# Tuning a nanobody against bacterial O-acetyl-ADP-ribose deacetylase

The starting design was a 125-residue nanobody (VHH) that sat against a bacterial O-acetyl-ADP-ribose deacetylase, using its CDRs and one face of its framework.

Target sequence: MPFFIVQHDITKIPADVIVNAANTDLLMGGGVCGAIFNAAGPEELQAACDKLAPIETGEAVITPGFNLPARFIIHTAGPIYQPSEKERCEQQLRAAYTNSLKRAVENDCVSVAFPLISSGIYGYPKEEALRVAITAIRDFLTARDLTVFLVLFDASRFFIDGNPIESIEGYVDARSLDFHELLSKKPREKGLGGV

Starting nanobody: DVQLVESGGGSVQAGGSLRLSCAASGKIYGIGFYGWFRQAPGKEREGVAAGTSRSGRKYYADSVKGRFTVSLDNAENTVYLQMNSLKPEDTALYYCAAEVGLPSARLNGGEDGYWGQGTQVTVSS

Computed backbone of the complex, before any changes:
């Protein structure tokens, strides 16, 4: 159940799963993708990805974590942003989150760390991408016990309805960030509610 | 360091053609994902065309399908956009964007990747 928003380096988070904002060919890229490949071991990760590529937009696939603290990497491709196709882009971006969460559950994971998908060179407006991420993750967690982190590299760049991200429910201040404590919390029983 | 430099923009009559180029300067292993975006005055920036270095699969916005072709010259680390049958609605500032591979000691463009500064395309009737 718990959902947290943090500013951190996603490659250093000790979650069961780190999600890669991938391209559809699962090639090593720049940005978050490049950081994940470099930290995991680019040759080993690329070899594993080559067995799974290509994927469709919104699809998610899983590989070992290699040299990351995480047990696994889930690779998902978000949409290239089209304002004239805003509803389709939103559905595809939501699918990237939902399918990644399904892959984690299928592999007996209890914690997942996401980057903000499509907000870089895929051109998704940052506030809208953030709103889709929060909504998709919270909706998934209403019926499931899973610790989820939404990991921002620079939280100061993000706002929801004019409010800085630091004021949004689930945000954890860097000064009080303790992953050991956050990961030791037990999921609530089903039917108790909460976010 | 790494820069993406667009060229080939200009003015053209409706029905005409232009070819945009985007050259990556600096030392890189190569280009993974690449794409073209455009922004007309008063409008949101939108994706136009995209591809990857390993796949023949390309993405095109519906408004440009059949008229535009995106490609990559791996040897020159240069992305192209061939624009045919241009319409006044194609008038915009065109940006190149790319994910590039760097030696391990260098940043990969941070969270946002690499973007060019844009080249203007103006289509008159």
């Amino acid at each position: 159940m718990p959902f947290f928003i943090v500013q951190h380096d996603i490659t250093k988070i000790p979650a069961d799963v780190i999600v890669n904002a991938a391209n559809t060919d699962l090639l090593m890229g720049g940005g978050v993708c490049g950081a994940i490949f470099n930290a995991a071991g680019p040759e080993e990760l690329q070899a594993a990805c080559d067995k799974l590529a290509p994927i469709e937009t919104g699809e998610a696939v899983i590989t070992p974590g290699f040299n990351l603290p995480a047990r696994f990497i889930i690779h998902t491709a978000g949409p290239i942003y089209q304002p004239s196709e805003k509803e389709r882009c939103e559905q595809q971006l939501r699918a990237a989150y939902t399918n990644s969460l399904k892959r984690a559950v299928e592999n007996d994971c209890v914690s997942v760390a996401f980057p903000l998908i499509s907000s870089g060179i895929y051109g998704y407006p940052k506030e809208e991408a953030l709103r889709v991420a929060i909504t998709a993750i919270r909706d998934f967690l209403t019926a499931r016990d899973l610790t989820v982190f939404l990991v921002l590299f620079d939280a100061s760049r993000f706002f929801i309805d004019g409010n800085p991200i630091e004021s949004i429910e689930g945000y954890v201040d860097a000064r009080s960030l303790d992953f050991h404590e956050l990961l030791s919390k037990k999921p609530r029983e089903k039917g108790l509610g909460g976010v | 360091d790494v820069q993406l430099v667009e060229s080939g923009g200009g003015s053209v009559q409706a029905g005409g053609s232009l070819r945009l180029s985007c050259a990556a300067s600096g030392k890189i292993y190569g280009i993974g994902f690449y794409g073209w975006f455009r922004q007309a005055p008063g409008k949101e920036r939108e994706g136009v065309a995209a591809g990857t270095s390993r796949s023949g699969r390309k993405y095109y916005a519906d408004s440009v399908k059949g008229r535009f072709t995106v490609s990559l010259d791996n040897a020159e680390n240069t992305v192209y956009l061939q624009m045919n049958s241009l319409k006044p609605e194609d008038t915009a500032l065109y940006y190149c964007a790319a994910e590039v591979g760097l030696p391990s000691a260098r940043l990969n463009g941070g969270e946002d990747g690499y973007w060019g500064q844009g080249t203007q395309v103006t289509v008159s009737s």

Numbering runs sequentially along each chain and follows no antibody scheme. All structures were computed, and every binding outcome was judged from those predicted interfaces rather than measured.

The nanobody's F33, F37, A97, E99 and W115 gathered around target I121. In CDR2, T52 and R57 engaged target D25, while R54 paired with target D50. In CDR3, D112 formed salt bridges with target K126 and R157. Each step made replacements in the best nanobody so far, called the template.

## CDR2 and the CDR3 loop

Step 1 combined Y59W with A105G and gave a better predicted binder, which became the template. W59 lay against target I80 and Q82 as the tyrosine had, without the hydrogen bond to Q82. Position 105 had no lasting contact either way, but E99 gained a hydrogen bond to the backbone of target G30. The broader ring may have covered its patch better, though added flexibility from glycine could also have contributed.

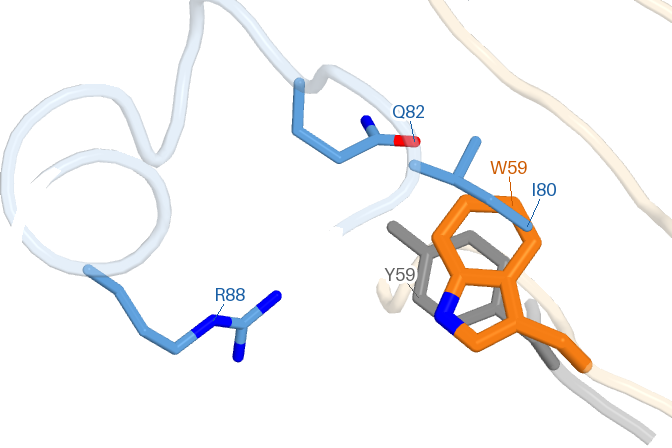
Y59W is shown near target I80, Q82 and R88, with the old side chain gray, the new one orange and target residues blue. Each close-up shows one of several predicted models, with close polar atoms joined by dashes; the discussion ignores those that don't recur across predictions.

With T52K and G109K in step 2, predicted binding was weaker. K52 traded threonine's hydrogen bond to target D25 for a salt bridge and reached target L27, while K109 lost glycine's light touch on target G31 and V32. An attractive new charge pair was not enough to carry this combination.

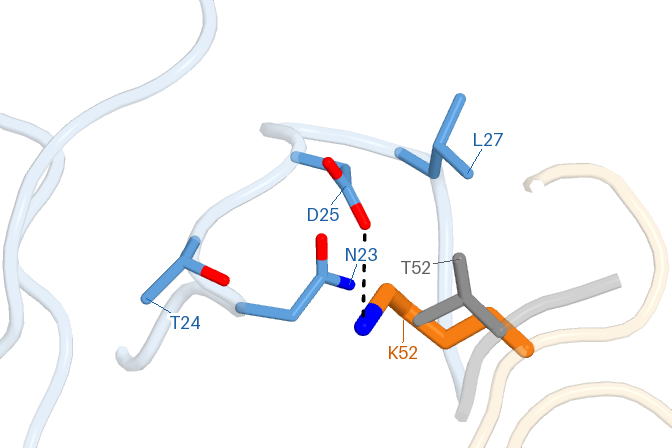
T52K is shown with target N23, T24, D25 and L27.

Step 3, W59Y plus S104A, came out behind in the prediction. The restored tyrosine met target I80 but no longer Q82, and position 104 stayed out of steady contact. Together with step 1, this suggested a preference for tryptophan, although neither step isolated it.

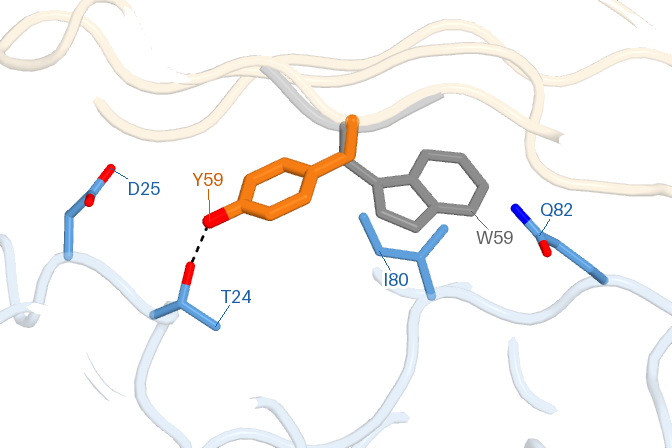
W59Y appears beside target T24, D25, I80 and Q82.

## CDR1 and the target's glycine-rich loop

In step 4, G32N and L107I were expected to enhance affinity, and both were carried forward. N32 began to brush target L27 and M28, where glycine had made no lasting contact. L107 had only grazed target A35, whereas I107 settled against target M28, G29 and G30. Glycine-rich loops leave their backbone accessible, so closer packing there was a plausible benefit.

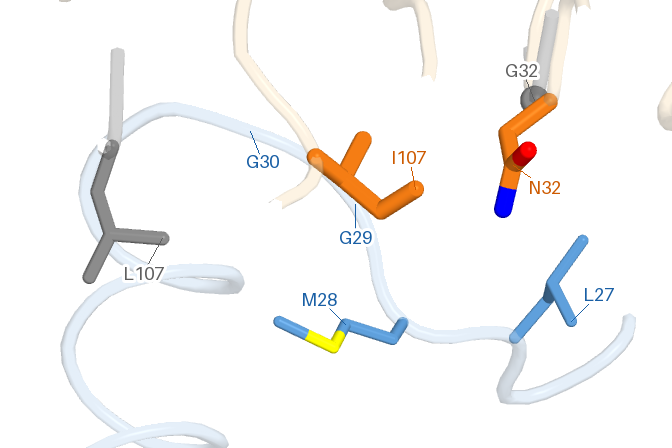
L107I and G32N are shown by target L27, M28, G29 and G30, with the old binder laid onto the new pose.

Step 5 introduced F33P and S53I, which came out ahead in the prediction and joined the template. P33 kept the contact with target I121 but gave up Y122, and I53 skimmed target L27 just as serine had. Nearby, N32 gained a backbone-to-backbone hydrogen bond with target G30, and F37 picked up target I121 and G123. Proline restricts the backbone and may have held CDR1 in a suitable shape.

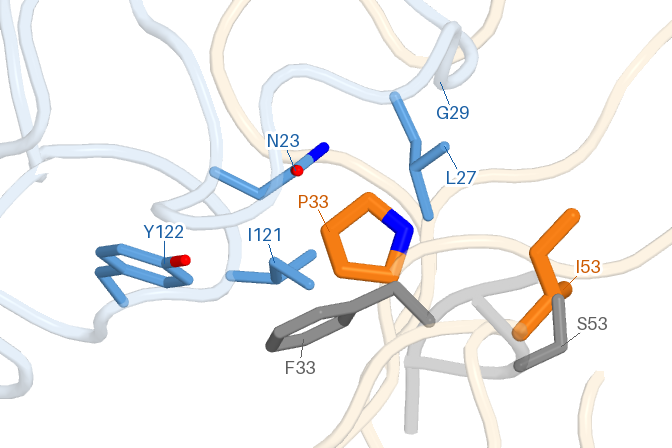
F33P and S53I are shown with target N23, L27, G29, I121 and Y122.

## Around target D25, I121 and F153

R57L with G110A made step 6 a poorer predicted binder. R57 had provided a hydrogen bond to target T24, a salt bridge to D25 and packing against D25 and P54. Leucine retained only the D25 packing, leaving a nonpolar group beside an acid. A110 also lost glycine's faint contact with target V32 and F153.

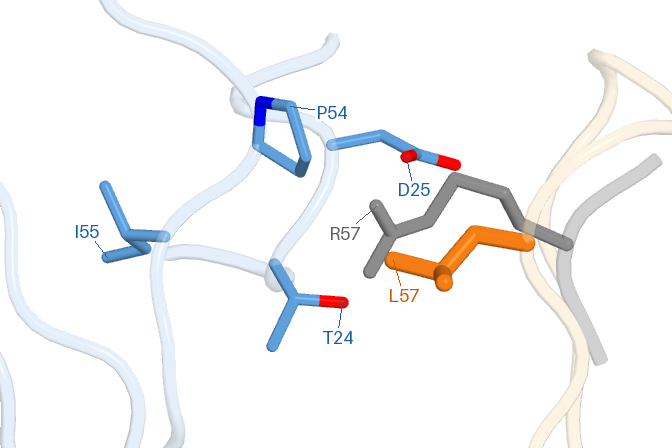
R57L is shown with target T24, D25, P54 and I55.

Predicted binding was much weaker in step 7, with R57N and G113T. N57 hydrogen-bonded to target T24 and D25 but lacked the salt bridge and the reach to P54. T113 pressed against target G120 and I121, where glycine had only brushed I121, and E111 lost its packing on target L152 and its bond to the F153 backbone. Lost charge, a displaced CDR3 or both could have been responsible.

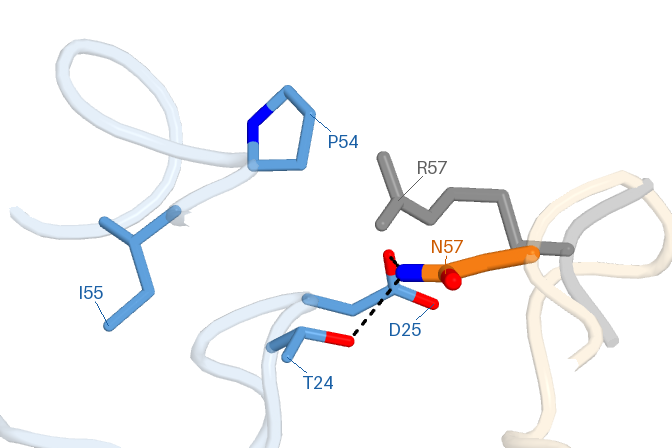
R57N appears beside target T24, D25, P54 and I55.

Step 8, I107L and E111S, came out about level in the prediction, so the template stayed. In that template, I107 lay against target G31, V32, A35 and F153, of which leucine kept only F153. S111 merely grazed target V32 and G120, giving up glutamate's packing on L152 and F153 and its hydrogen bonds to the G120 and F153 backbones. E44 gained a salt bridge to target K86, but the contacts did not clearly explain why such losses were tolerated.

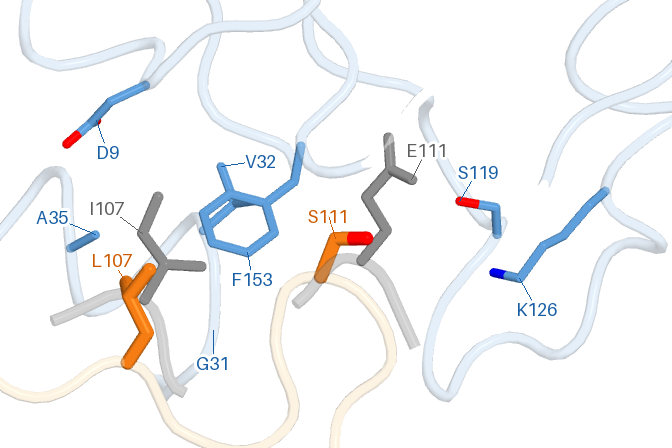
E111S and I107L are shown among target residues including G31, V32, A35 and F153.

The P33L and Y114H replacements of step 9 were expected to reduce affinity. L33 met target N23 instead of I121, and H114 lost a slight contact with target I121. The N32 bond to target G30 and the F37 packing gained in step 5 also disappeared, consistent with proline organizing its surroundings.

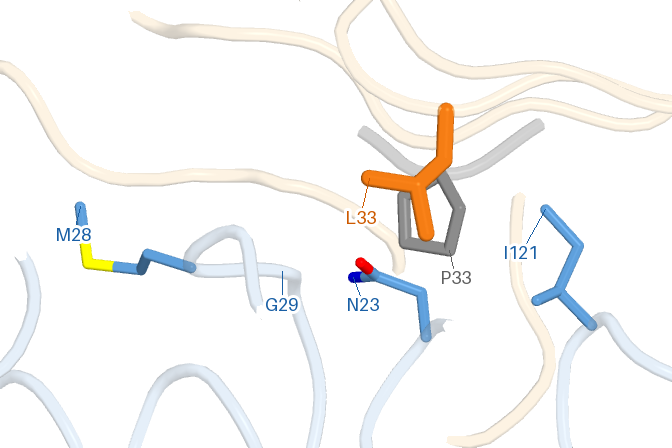
P33L is shown with target N23, M28, G29 and I121.

Step 10 paired G110P with D112Y and fell far behind in the prediction. P110 packed more fully than glycine on target V32 and F153, but Y112 simply leaned on target K126, without aspartate's salt bridges to K126 and R157. Removing the acid from this basic patch was a likely cost, and proline may also have strained the loop.

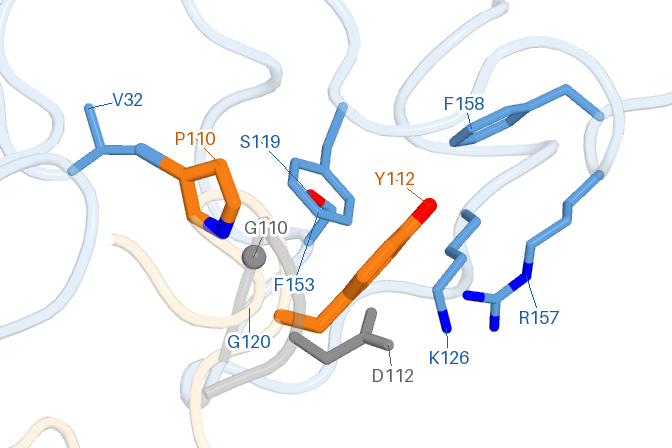
D112Y and G110P appear with target residues including V32, K126, F153 and R157.

R57H and I107L gave a poorer predicted binder in step 11. H57 hydrogen-bonded to target D25 but lost the salt bridge, along with target T24 and P54. L107 kept most of isoleucine's contacts, missing only target A35. Since I107L had been tolerated in step 8, the shorter, mostly neutral histidine seemed the likelier cause.

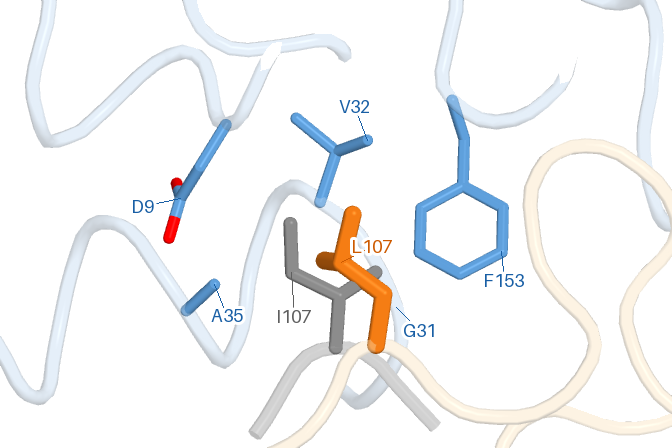
I107L is shown with target D9, G31, V32, A35 and F153.

In step 12, T52V and N108V weakened predicted binding. Valine resembles threonine in shape but lacks its hydroxyl, so V52 stayed on target N23 and reached L27 while losing the hydrogen bond to D25. R54 also lost its salt bridge to target D50, and position 108 its light touch on target G31. The hydroxyl may have helped seat CDR2.

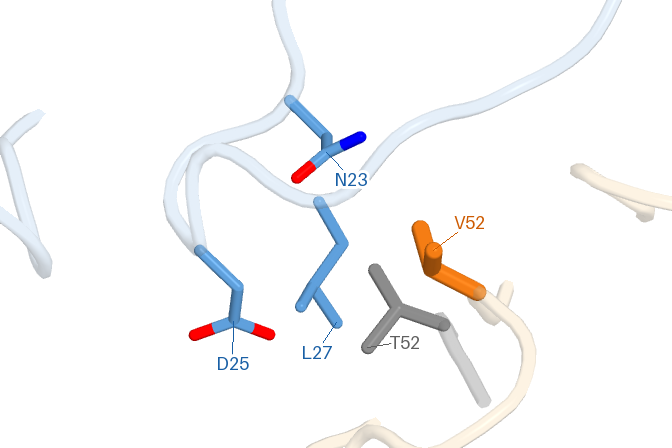
T52V appears beside target N23, D25 and L27.

Step 13, P33V with G110L, was expected to reduce affinity sharply. V33 still met target I121, yet the N32 backbone bond to target G30 vanished again. L110 brushed target G31 instead of V32 and F153, and E111 came off target L152. Both original residues may have mattered more for loop shape than for direct contact.

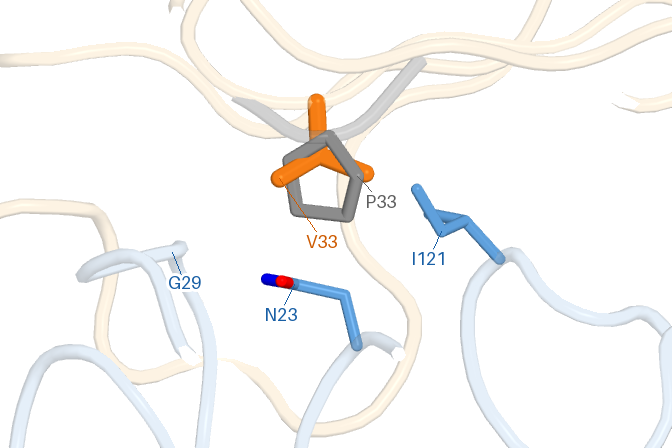
P33V is shown with target N23, G29 and I121.

## The charged patches and the base of CDR3

R57G and A97P put step 14 behind in the prediction. Glycine reduced arginine's whole network to a faint contact with target D25. P97 stayed against target I121 as alanine had, although F37 lost its hold on that residue, so either site could have contributed.

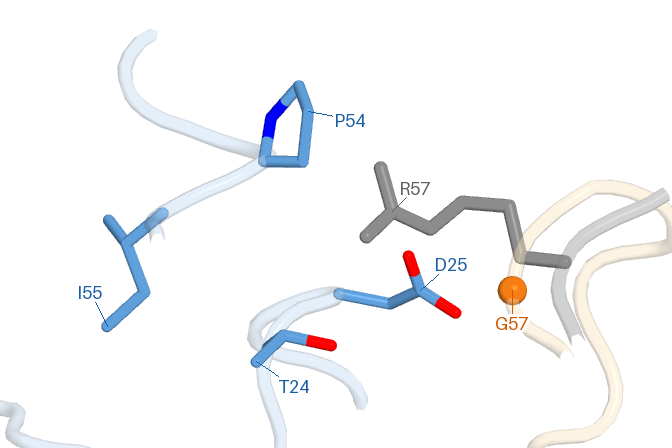
R57G is shown with target T24, D25, P54 and I55.

Step 15 brought R54Q and V100R, and predicted binding was far weaker. Q54 kept target L27 and bonded to the M28 backbone, but lost the D50 salt bridge and D25 packing. T52 also came away from target N23 and D25. R100, like valine, only grazed target G30 and G31, so the visible damage lay mainly in CDR2.

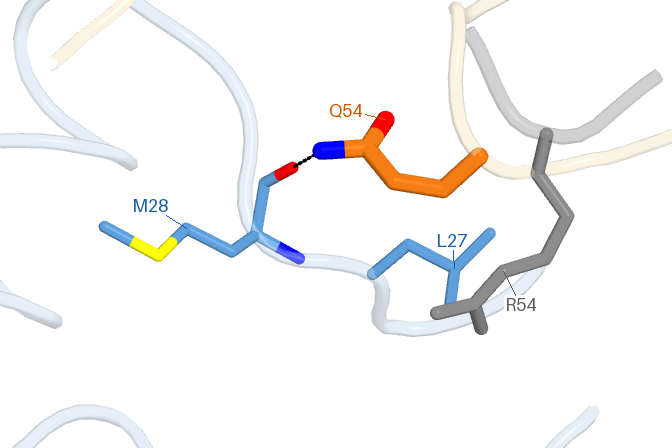
R54Q appears by target L27 and M28, with the old binder laid onto the new pose.

A far poorer predicted binder resulted from R57E and D112T in step 16. The complex could not be modelled reliably, so the new contacts were unknown. Judging from the template, E57 would have faced the like-charged target D25, and T112 would have offered no charge to target K126 and R157.

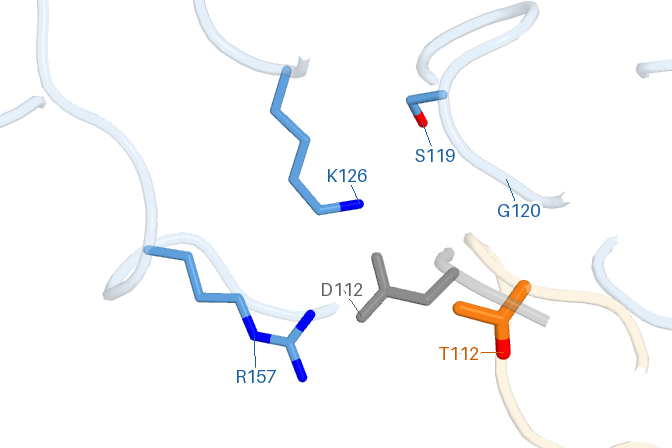
D112T is shown with target S119, G120, K126 and R157.

Step 17, R54M with A97K, came out far behind in the prediction, and its placement was too uncertain to read contacts from. Methionine could not have kept arginine's salt bridge to target D50, and lysine may have crowded target I121 where alanine had fitted.

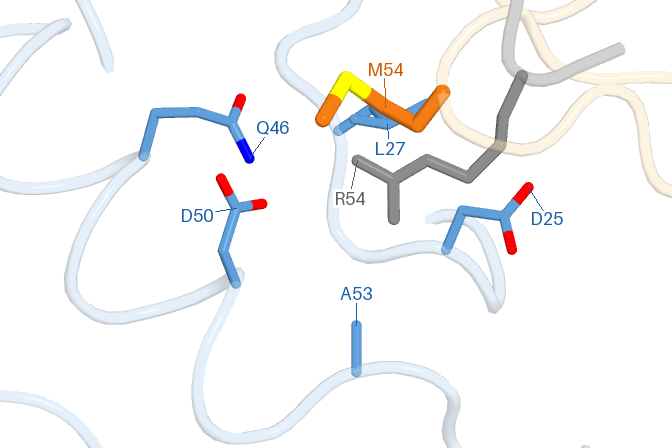
R54M appears with target D25, L27, Q46, D50 and A53, with the variant laid onto the earlier design's pose.

## The whole interface

The best design was the template from step 5, a far better predicted binder than the start, with a confidently modelled interface. It carried G32N, F33P, S53I, Y59W, A105G and L107I.

Final nanobody: DVQLVESGGGSVQAGGSLRLSCAASGKIYGINPYGWFRQAPGKEREGVAAGTIRSGRKWYADSVKGRFTVSLDNAENTVYLQMNSLKPEDTALYYCAAEVGLPSGRINGGEDGYWGQGTQVTVSS

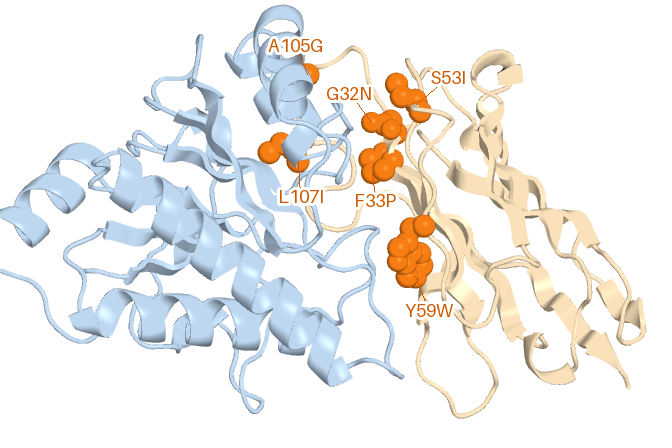
The final complex is shown with the target pale blue, the binder pale orange and side chains that differ from the start as orange spheres.

Replacements came in pairs, so preferences at single positions remained inferences. The predictions favored nonpolar packing around target I121 from the binder's P33, F37, A97 and W115, and a broad aromatic at 59 over target I80 and Q82. Along the target's glycine-rich loop and the adjoining helix, they favored backbone hydrogen bonding from N32 and an aliphatic side chain at 107.

They also favored matched charges: long, basic R54 and R57 for target D50 and D25, a small hydroxyl-bearing residue at 52, and an acid at 112 for target K126 and R157. The combinations to avoid, by these predictions, were those that removed or reversed those charges, replaced P33 or T52, or put larger residues in place of the CDR3 glycines at 109, 110 and 113.